# Fitting a nanobody to an acidic helical surface

How does a binder grip a surface where exposed phenylalanines lie among glutamates and aspartates? Covering the rings also strips water from nearby charges, which then need new partners. That was the problem posed by this largely helical site on a DUF6966 domain-containing protein from Candidatus Berkiella cookevillensis.

Here was the target: MCKRRKVTQSEEMIKIIKEIMILIEYDYIGKENRYYKYFEIVLERLNKPHDLKKMVKELRGLFGGMGTFNDFLLHKDLVTLLIEENDRLEEQKENLFSLCEEILGSDFK

And here was the starting nanobody: EVQLVESGGGVVQPGGSLRLSCVASRITVSSSFMAWYRQTPGNQRDWLATIFPKGRARYADSVKGRFTVSRDNAKNTVYLQMNSLRPEDTALYYCRDSFKDYWGQGTLVTVSS

The predicted pose of the binder on its target:
């Protein structure tokens, strides 16, 4: 019997991170962006046996004030922001943060 | 330096409502990820809701549809409106500034018939 409609927290995180990586590809730096490369490593770890709570504690560093992933914005070129893509990215940042908080607040993680 | 003061807890019957307040100082609530957690004895703190700088909110499945987080920027205050309260909502409720990892002292909510 295969699993249907039920999504683990690791699977949900993979979906969010893939969406973020697709959005980062719109940036004029593309896949050379440091956050794209960081998320590639995170995805590799999530697709292997892993300690999700430990990984989420590391991911917390993405969210803070200035100079973190939280203030990273997508640009079409050196001077032009990608308005719609940045709105979508902000939503995914919020989704990732909320999933991280849910994981850290859950018992036995 | 940062102070978060929760209030509004009390005793309420099942099905009742309460509004919790979290007054912040030395931070601006609209510039941080402001969150609510709760804790029962012997358990870790459970995340309930976060309000983000743009005003969007996210909720844990256990409270979605019953709890609403909001804020008043002029008063530098975050609120948690709790409706349709159940005995399992009995807990100590905490406000948190996620950027500074700072917590209030908590306010007790008891849901009992």
């Amino acid at each position: 019997m295969c699993k249907r409609r039920k999504v683990t927290q690791s699977e949900e995180m993979i979906k969010i991170i893939k969406e973020i990586m697709i959005l980062i590809e719109y940036d004029y730096i593309g896949k050379e962006n440091r956050y794209y490369k960081y998320f590639e490593i995170v995805l590799e770890r999530l697709n292997k046996p892993h300690d999700l709570k430990k990984m989420v504690k590391e991911l917390r560093g993405l969210f803070g004030g200035m100079g973190t992933f939280n203030d990273f914005l997508l640009h079409k070129d050196l001077v032009t922001l990608l308005i719609e893509e940045n709105d979508r990215l902000e939503e995914q940042k919020e989704n990732l943060f909320s999933l991280c908080e849910e994981i850290l607040g859950s018992d036995f993680k | 330096e940062v102070q978060l003061v929760e209030s509004g807890g009390g005793v309420v019957q099942p099905g009742g409502s309460l509004r919790l307040s979290c007054v912040a100082s030395r931070i601006t609530v609209s510039s941080s990820f402001m969150a609510w957690y709760r804790q029962t004895p012997g358990n870790q703190r459970d995340w309930l809701a976060t309000i983000f700088p743009k005003g969007r909110a996210r909720y844990a499945d256990s409270v979605k549809g019953r709890f609403t987080v909001s804020r008043d920027n002029a008063k530098n205050t975050v609120y948690l409106q709790m409706n349709s309260l159940r005995p399992e909502d009995t807990a100590l409720y905490y406000c948190r500034d996620s950027f500074k990892d700072y917590w209030g002292q908590g306010t007790l909510v008891t849901v009992s018939s």

All structures and binding outcomes here were predictions, untested by experiment. Residue numbers run sequentially along each chain and follow no antibody scheme.

## CDR3 and CDR2 along the target helix

We begin in the binder's CDR3 loop with S98W, at a serine that rested against target F97. This mutation was computed to be strongly unfavorable. No reliable bound arrangement emerged, probably because there was too little room for an indole, and the serine stayed.

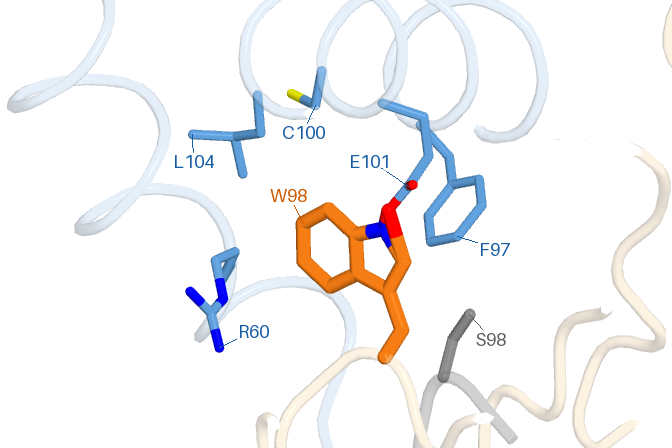
S98W is shown near target F97 and E101, with the old side chain gray, the new one orange and target residues blue. Dashes in these pictures mark polar contacts in a single prediction; the text counts only contacts that most of the models share.

In CDR2, R58K replaced an arginine that formed a salt bridge with target E94, hydrogen-bonded to target N95 and lay against target S98. The computed effect was neutral, so arginine remained. Lysine lost the bridge but kept the other contacts, while new ones appeared elsewhere with target R60, F63 and F108. Either the bridge mattered little or those gains offset it.

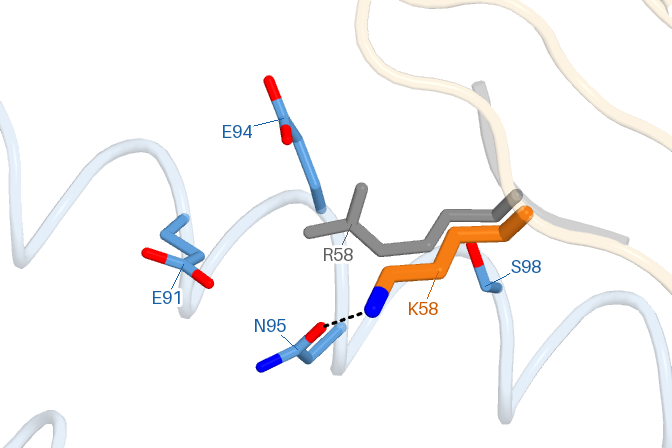
R58K is shown beside target E94, N95 and S98.

R58S put a short hydroxyl side chain in place of that same arginine. It was computed to be unfavorable, and the variant could not be placed with confidence. Serine presumably lacked the reach or the positive charge that lysine and arginine shared.

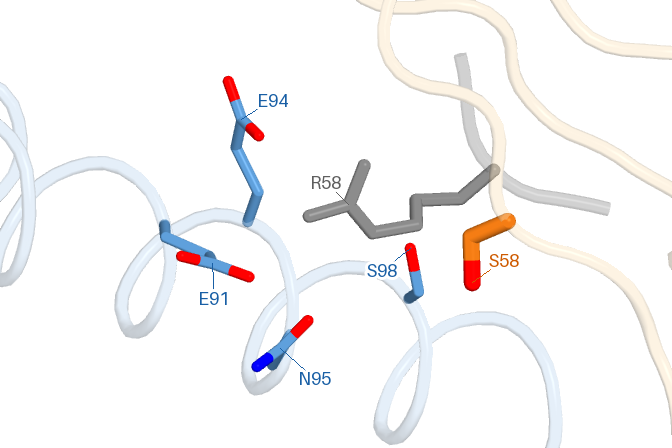
R58S appears with target E91, E94, N95 and S98.

What about F52L, at a CDR2 ring lying across target E94 and F97? The prediction was strongly unfavorable, with no convincing complex. Leucine is also hydrophobic, so the flat shape of the ring likely mattered.

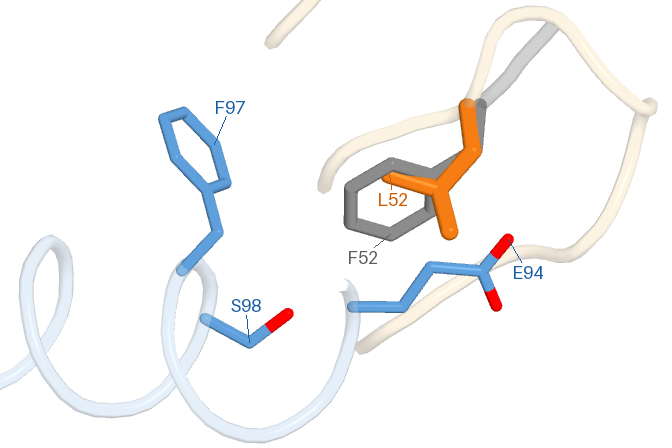
F52L is laid onto the earlier design's pose, near target E94, F97 and S98.

R56Y changed a CDR2 arginine that both leaned on target E94 and paired with its charge. This was computed to be highly unfavorable. The binding mode became uncertain, plausibly because a neutral ring could not balance the carboxylate.

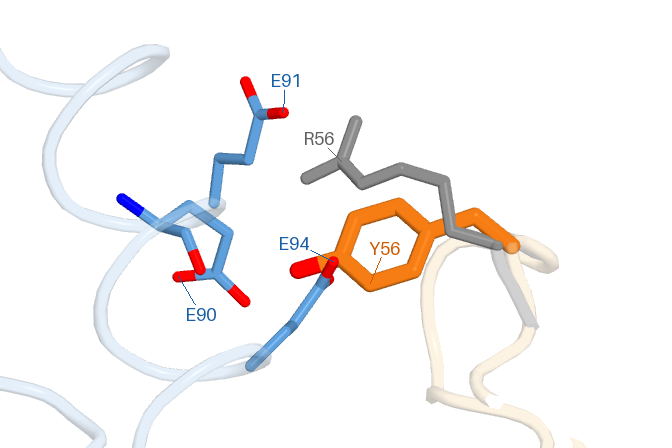
R56Y is drawn with target E90, E91 and E94.

R96E reversed a CDR3 charge with mixed surroundings: the arginine bridged to target E101 but sat near the positive target R60. The reversal came out strongly unfavorable in the prediction, leaving no dependable pose. Repulsion from target E101 may have outweighed any relief near R60.

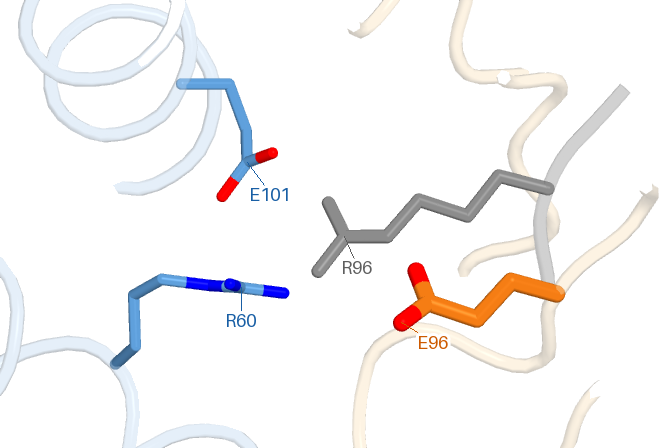
R96E is shown with target R60 and E101.

T50S removed a methyl group from a CDR2 threonine that only grazed target F97. The computed result was sharply unfavorable, and the complex was no longer well defined. So light a contact did not explain that, though the branched side chain may have supported its neighbors. The starting sequence was still the best design so far.

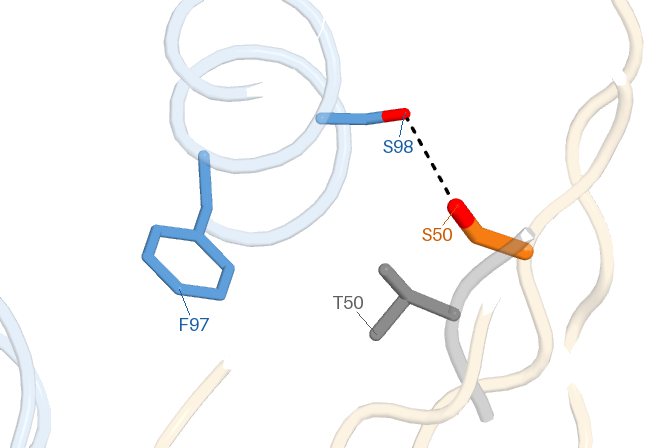
T50S appears near target F97 and S98.

## Around the target's aromatic patch

In CDR1, F33Y added a hydroxyl to a ring that touched target F97. The mutation was computed to be favorable, and this variant became the best design so far. Tyrosine kept that contact, reached target F63 and N70, and hydrogen-bonded to N70, while binder F99 gained contacts with target F63 and G65. A ring with a polar tip seemed to suit the edge of this hydrophobic patch.

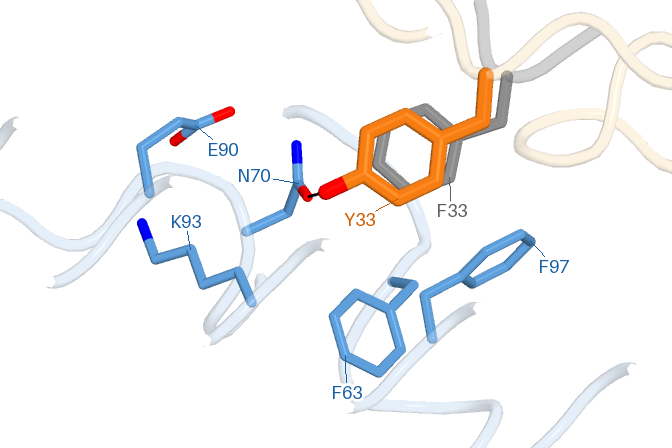
F33Y is shown among target F63, N70 and F97.

With Y33 carried forward, F52Y added a hydroxyl to the binder ring covering target E94 and F97. Here the prediction was strongly unfavorable. No trustworthy pose remained, perhaps because the hydroxyl was crowded or buried without a partner.

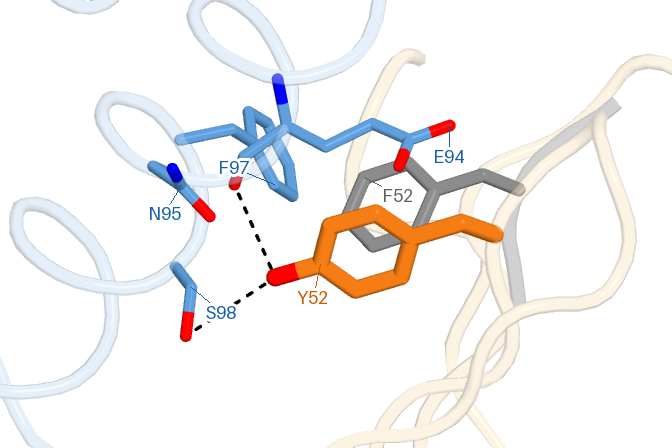
F52Y is drawn beside target E94, N95, F97 and S98.

F52L then returned on the Y33 background, again replacing the ring against target E94 and F97. Once more it was computed to be highly unfavorable, without a settled complex. The gain in CDR1 apparently could not make up for the missing ring.

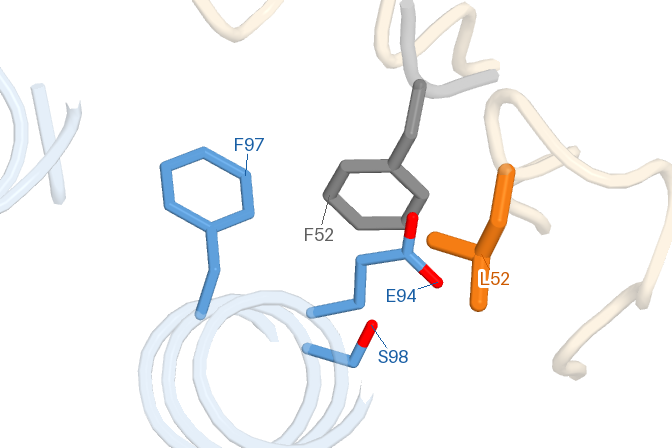
F52L appears with target E94, F97 and S98.

R96P replaced the CDR3 arginine that paired with target E101, lay near target R60 and now also touched target F108. Its computed effect was strongly unfavorable, and the binder's placement became unclear. Like glutamate, proline removed the positive charge, and it may also have distorted the base of the loop.

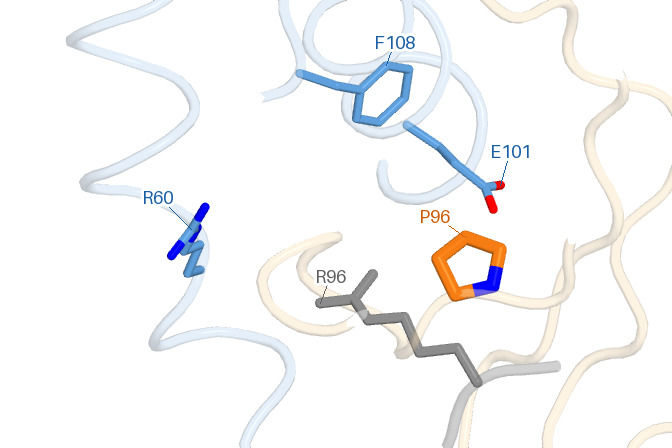
R96P is shown near target R60, E101 and F108.

T50P revisited the threonine that brushed target F97. This variant was predicted to be very unfavorable and yielded no reliable pose. Together with the serine result, that suggested a role for threonine in shaping CDR2, which its contacts did not reveal.

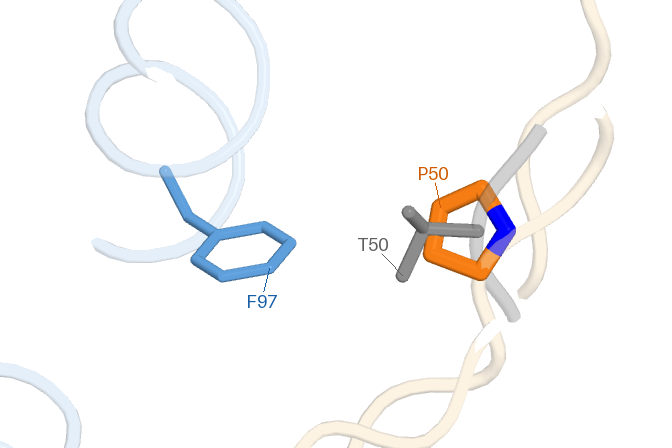
T50P is drawn next to target F97.

In CDR3, F99S exchanged a ring that lay against target F63, G64, G65 and N70. The exchange was computed to be strongly unfavorable. No clear binding mode survived, most likely because serine was too small and polar to cover that surface. The F33Y variant remained the best design so far.

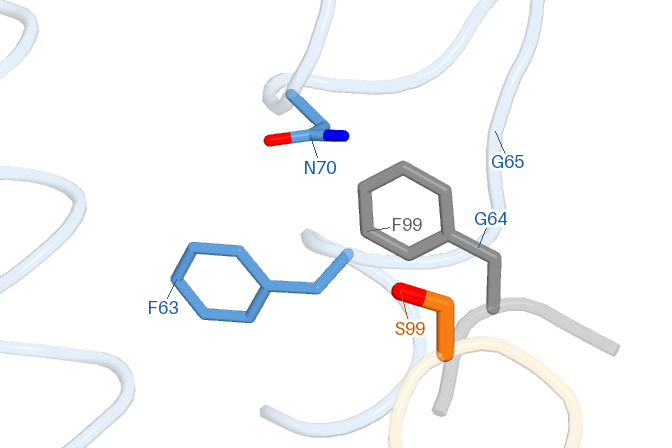
F99S appears with target F63, G64, G65 and N70.

## The acidic rim

K54T shortened and neutralized a CDR2 lysine that formed a salt bridge with target D87 and touched target E90. It was computed to be favorable and joined F33Y in the best design so far. Threonine hydrogen-bonded to target E94 instead, and the framework contacts shifted. Binder Y37 met target G105, binder Q44 bonded to the backbone of target L104, and a hydrogen bond to target E101 passed from binder Y37 to W47. Meanwhile, binder Y33 lost its packing against target F63 and N70. Releasing the lysine's bridge may have let the whole nanobody settle differently.

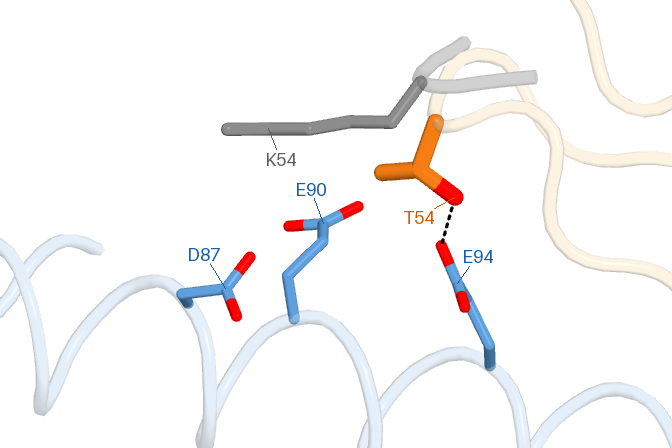
K54T is shown beside target D87, E90 and E94.

## The surface from target F63 to E94

F99L altered the CDR3 residue that by now touched target F63 and used its own backbone to hydrogen-bond to target R60. The prediction was favorable, so leucine was carried forward with Y33 and T54. It kept both contacts and added target F97, while binder Y37 regained its bond to target E101. Given the serine result, this position seemed to need hydrophobic bulk, with a branched chain fitting better than a ring.

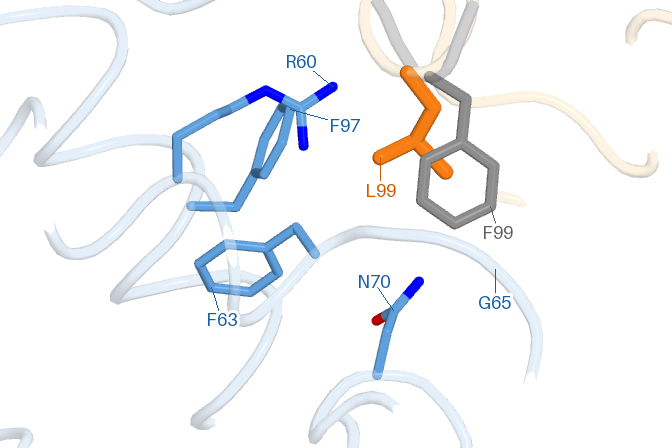
F99L is drawn among target R60, F63 and F97.

F52W enlarged the CDR2 ring resting on target E94 and F97. This was computed to be strongly unfavorable, with no credible complex. Since leucine and tyrosine had also fared badly, the space appeared closely matched to phenylalanine.

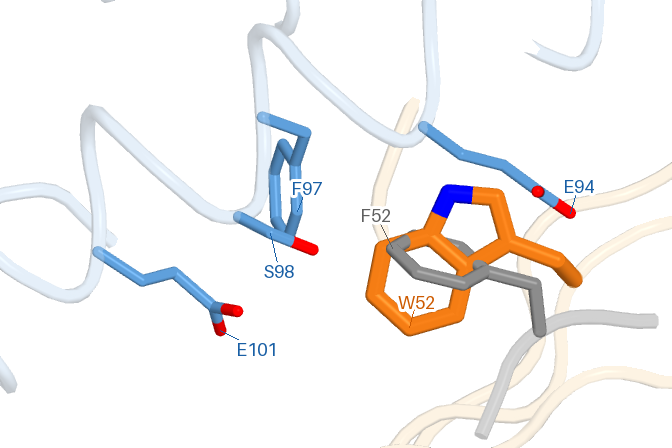
F52W appears near target E94, F97, S98 and E101.

S98Y replaced the binder serine that touched target F97 and had acquired a hydrogen bond to target E101. The computed outcome was highly unfavorable. Tyrosine still met F97, but both it and binder W47 lacked the earlier bonds to E101. Binder Y37 and Q44 shifted from target G105 and L104 toward F108 and S106. As with tryptophan, a large ring probably pushed the binder out of position.

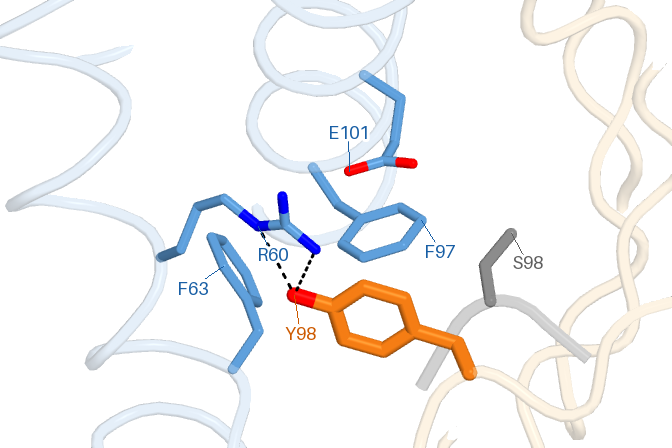
S98Y is shown with target R60, F63, F97 and E101.

T54N put an amide in place of the threonine that hydrogen-bonded to target E94. It was computed to be unfavorable, and threonine stayed. Asparagine bonded to the same glutamate, so the contacts left the difference unexplained, though threonine's compact shape may have suited the loop better.

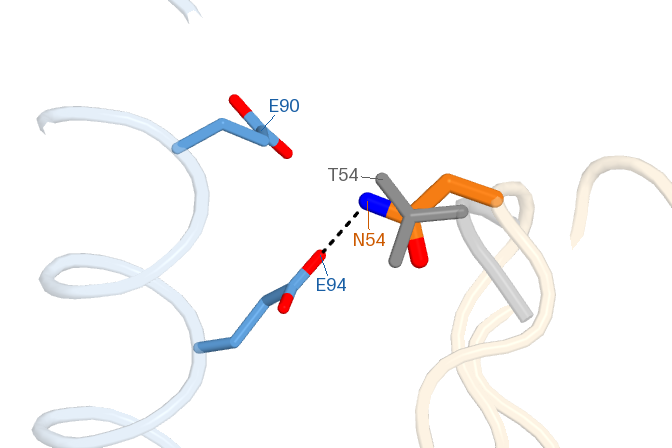
T54N is drawn beside target E90 and E94.

## The whole interface

The best design overall carried F33Y+K54T+F99L and was computed to be far more favorable than the start, with a confidently predicted interface.

Its sequence was: EVQLVESGGGVVQPGGSLRLSCVASRITVSSSYMAWYRQTPGNQRDWLATIFPTGRARYADSVKGRFTVSRDNAKNTVYLQMNSLRPEDTALYYCRDSLKDYWGQGTLVTVSS

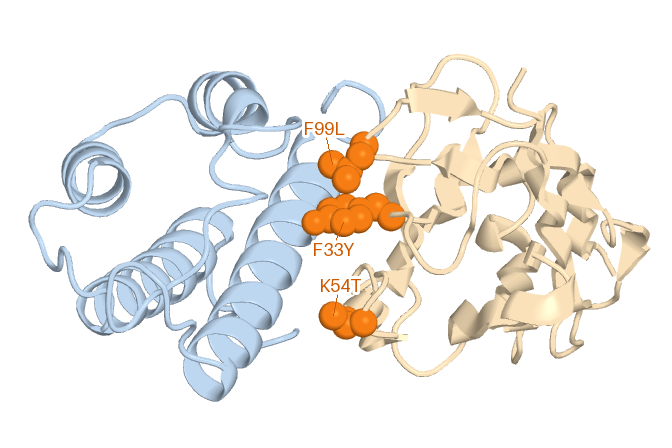
The final complex is shown with the target pale blue, the binder pale orange and the side chains of F33Y+K54T+F99L as orange spheres.

So what did this target want? The predictions favored a close fit around target F97, with phenylalanine at binder position 52, leucine at 99, a small serine at 98, and a tyrosine at 33 whose hydroxyl could reach target N70.

Along the acidic helix, they favored arginine at binder position 56 to pair with target E94, a long positive side chain at 58, and threonine at 54. They also favored keeping binder T50 and R96, which ended up hydrogen-bonded to target E101 and the backbone of target F108, respectively. The binder's framework residues Y37 and W47 bonded to E101 too, although neither was varied.

The predictions argued against large rings at binder position 98, any tested substitute at 50 or 52, a small polar residue at 99, and loss of the positive side chains at 56, 58 or 96. Even on this acidic surface, though, a salt bridge was not always preferred: at binder position 54, a short neutral side chain gave the better predicted interface.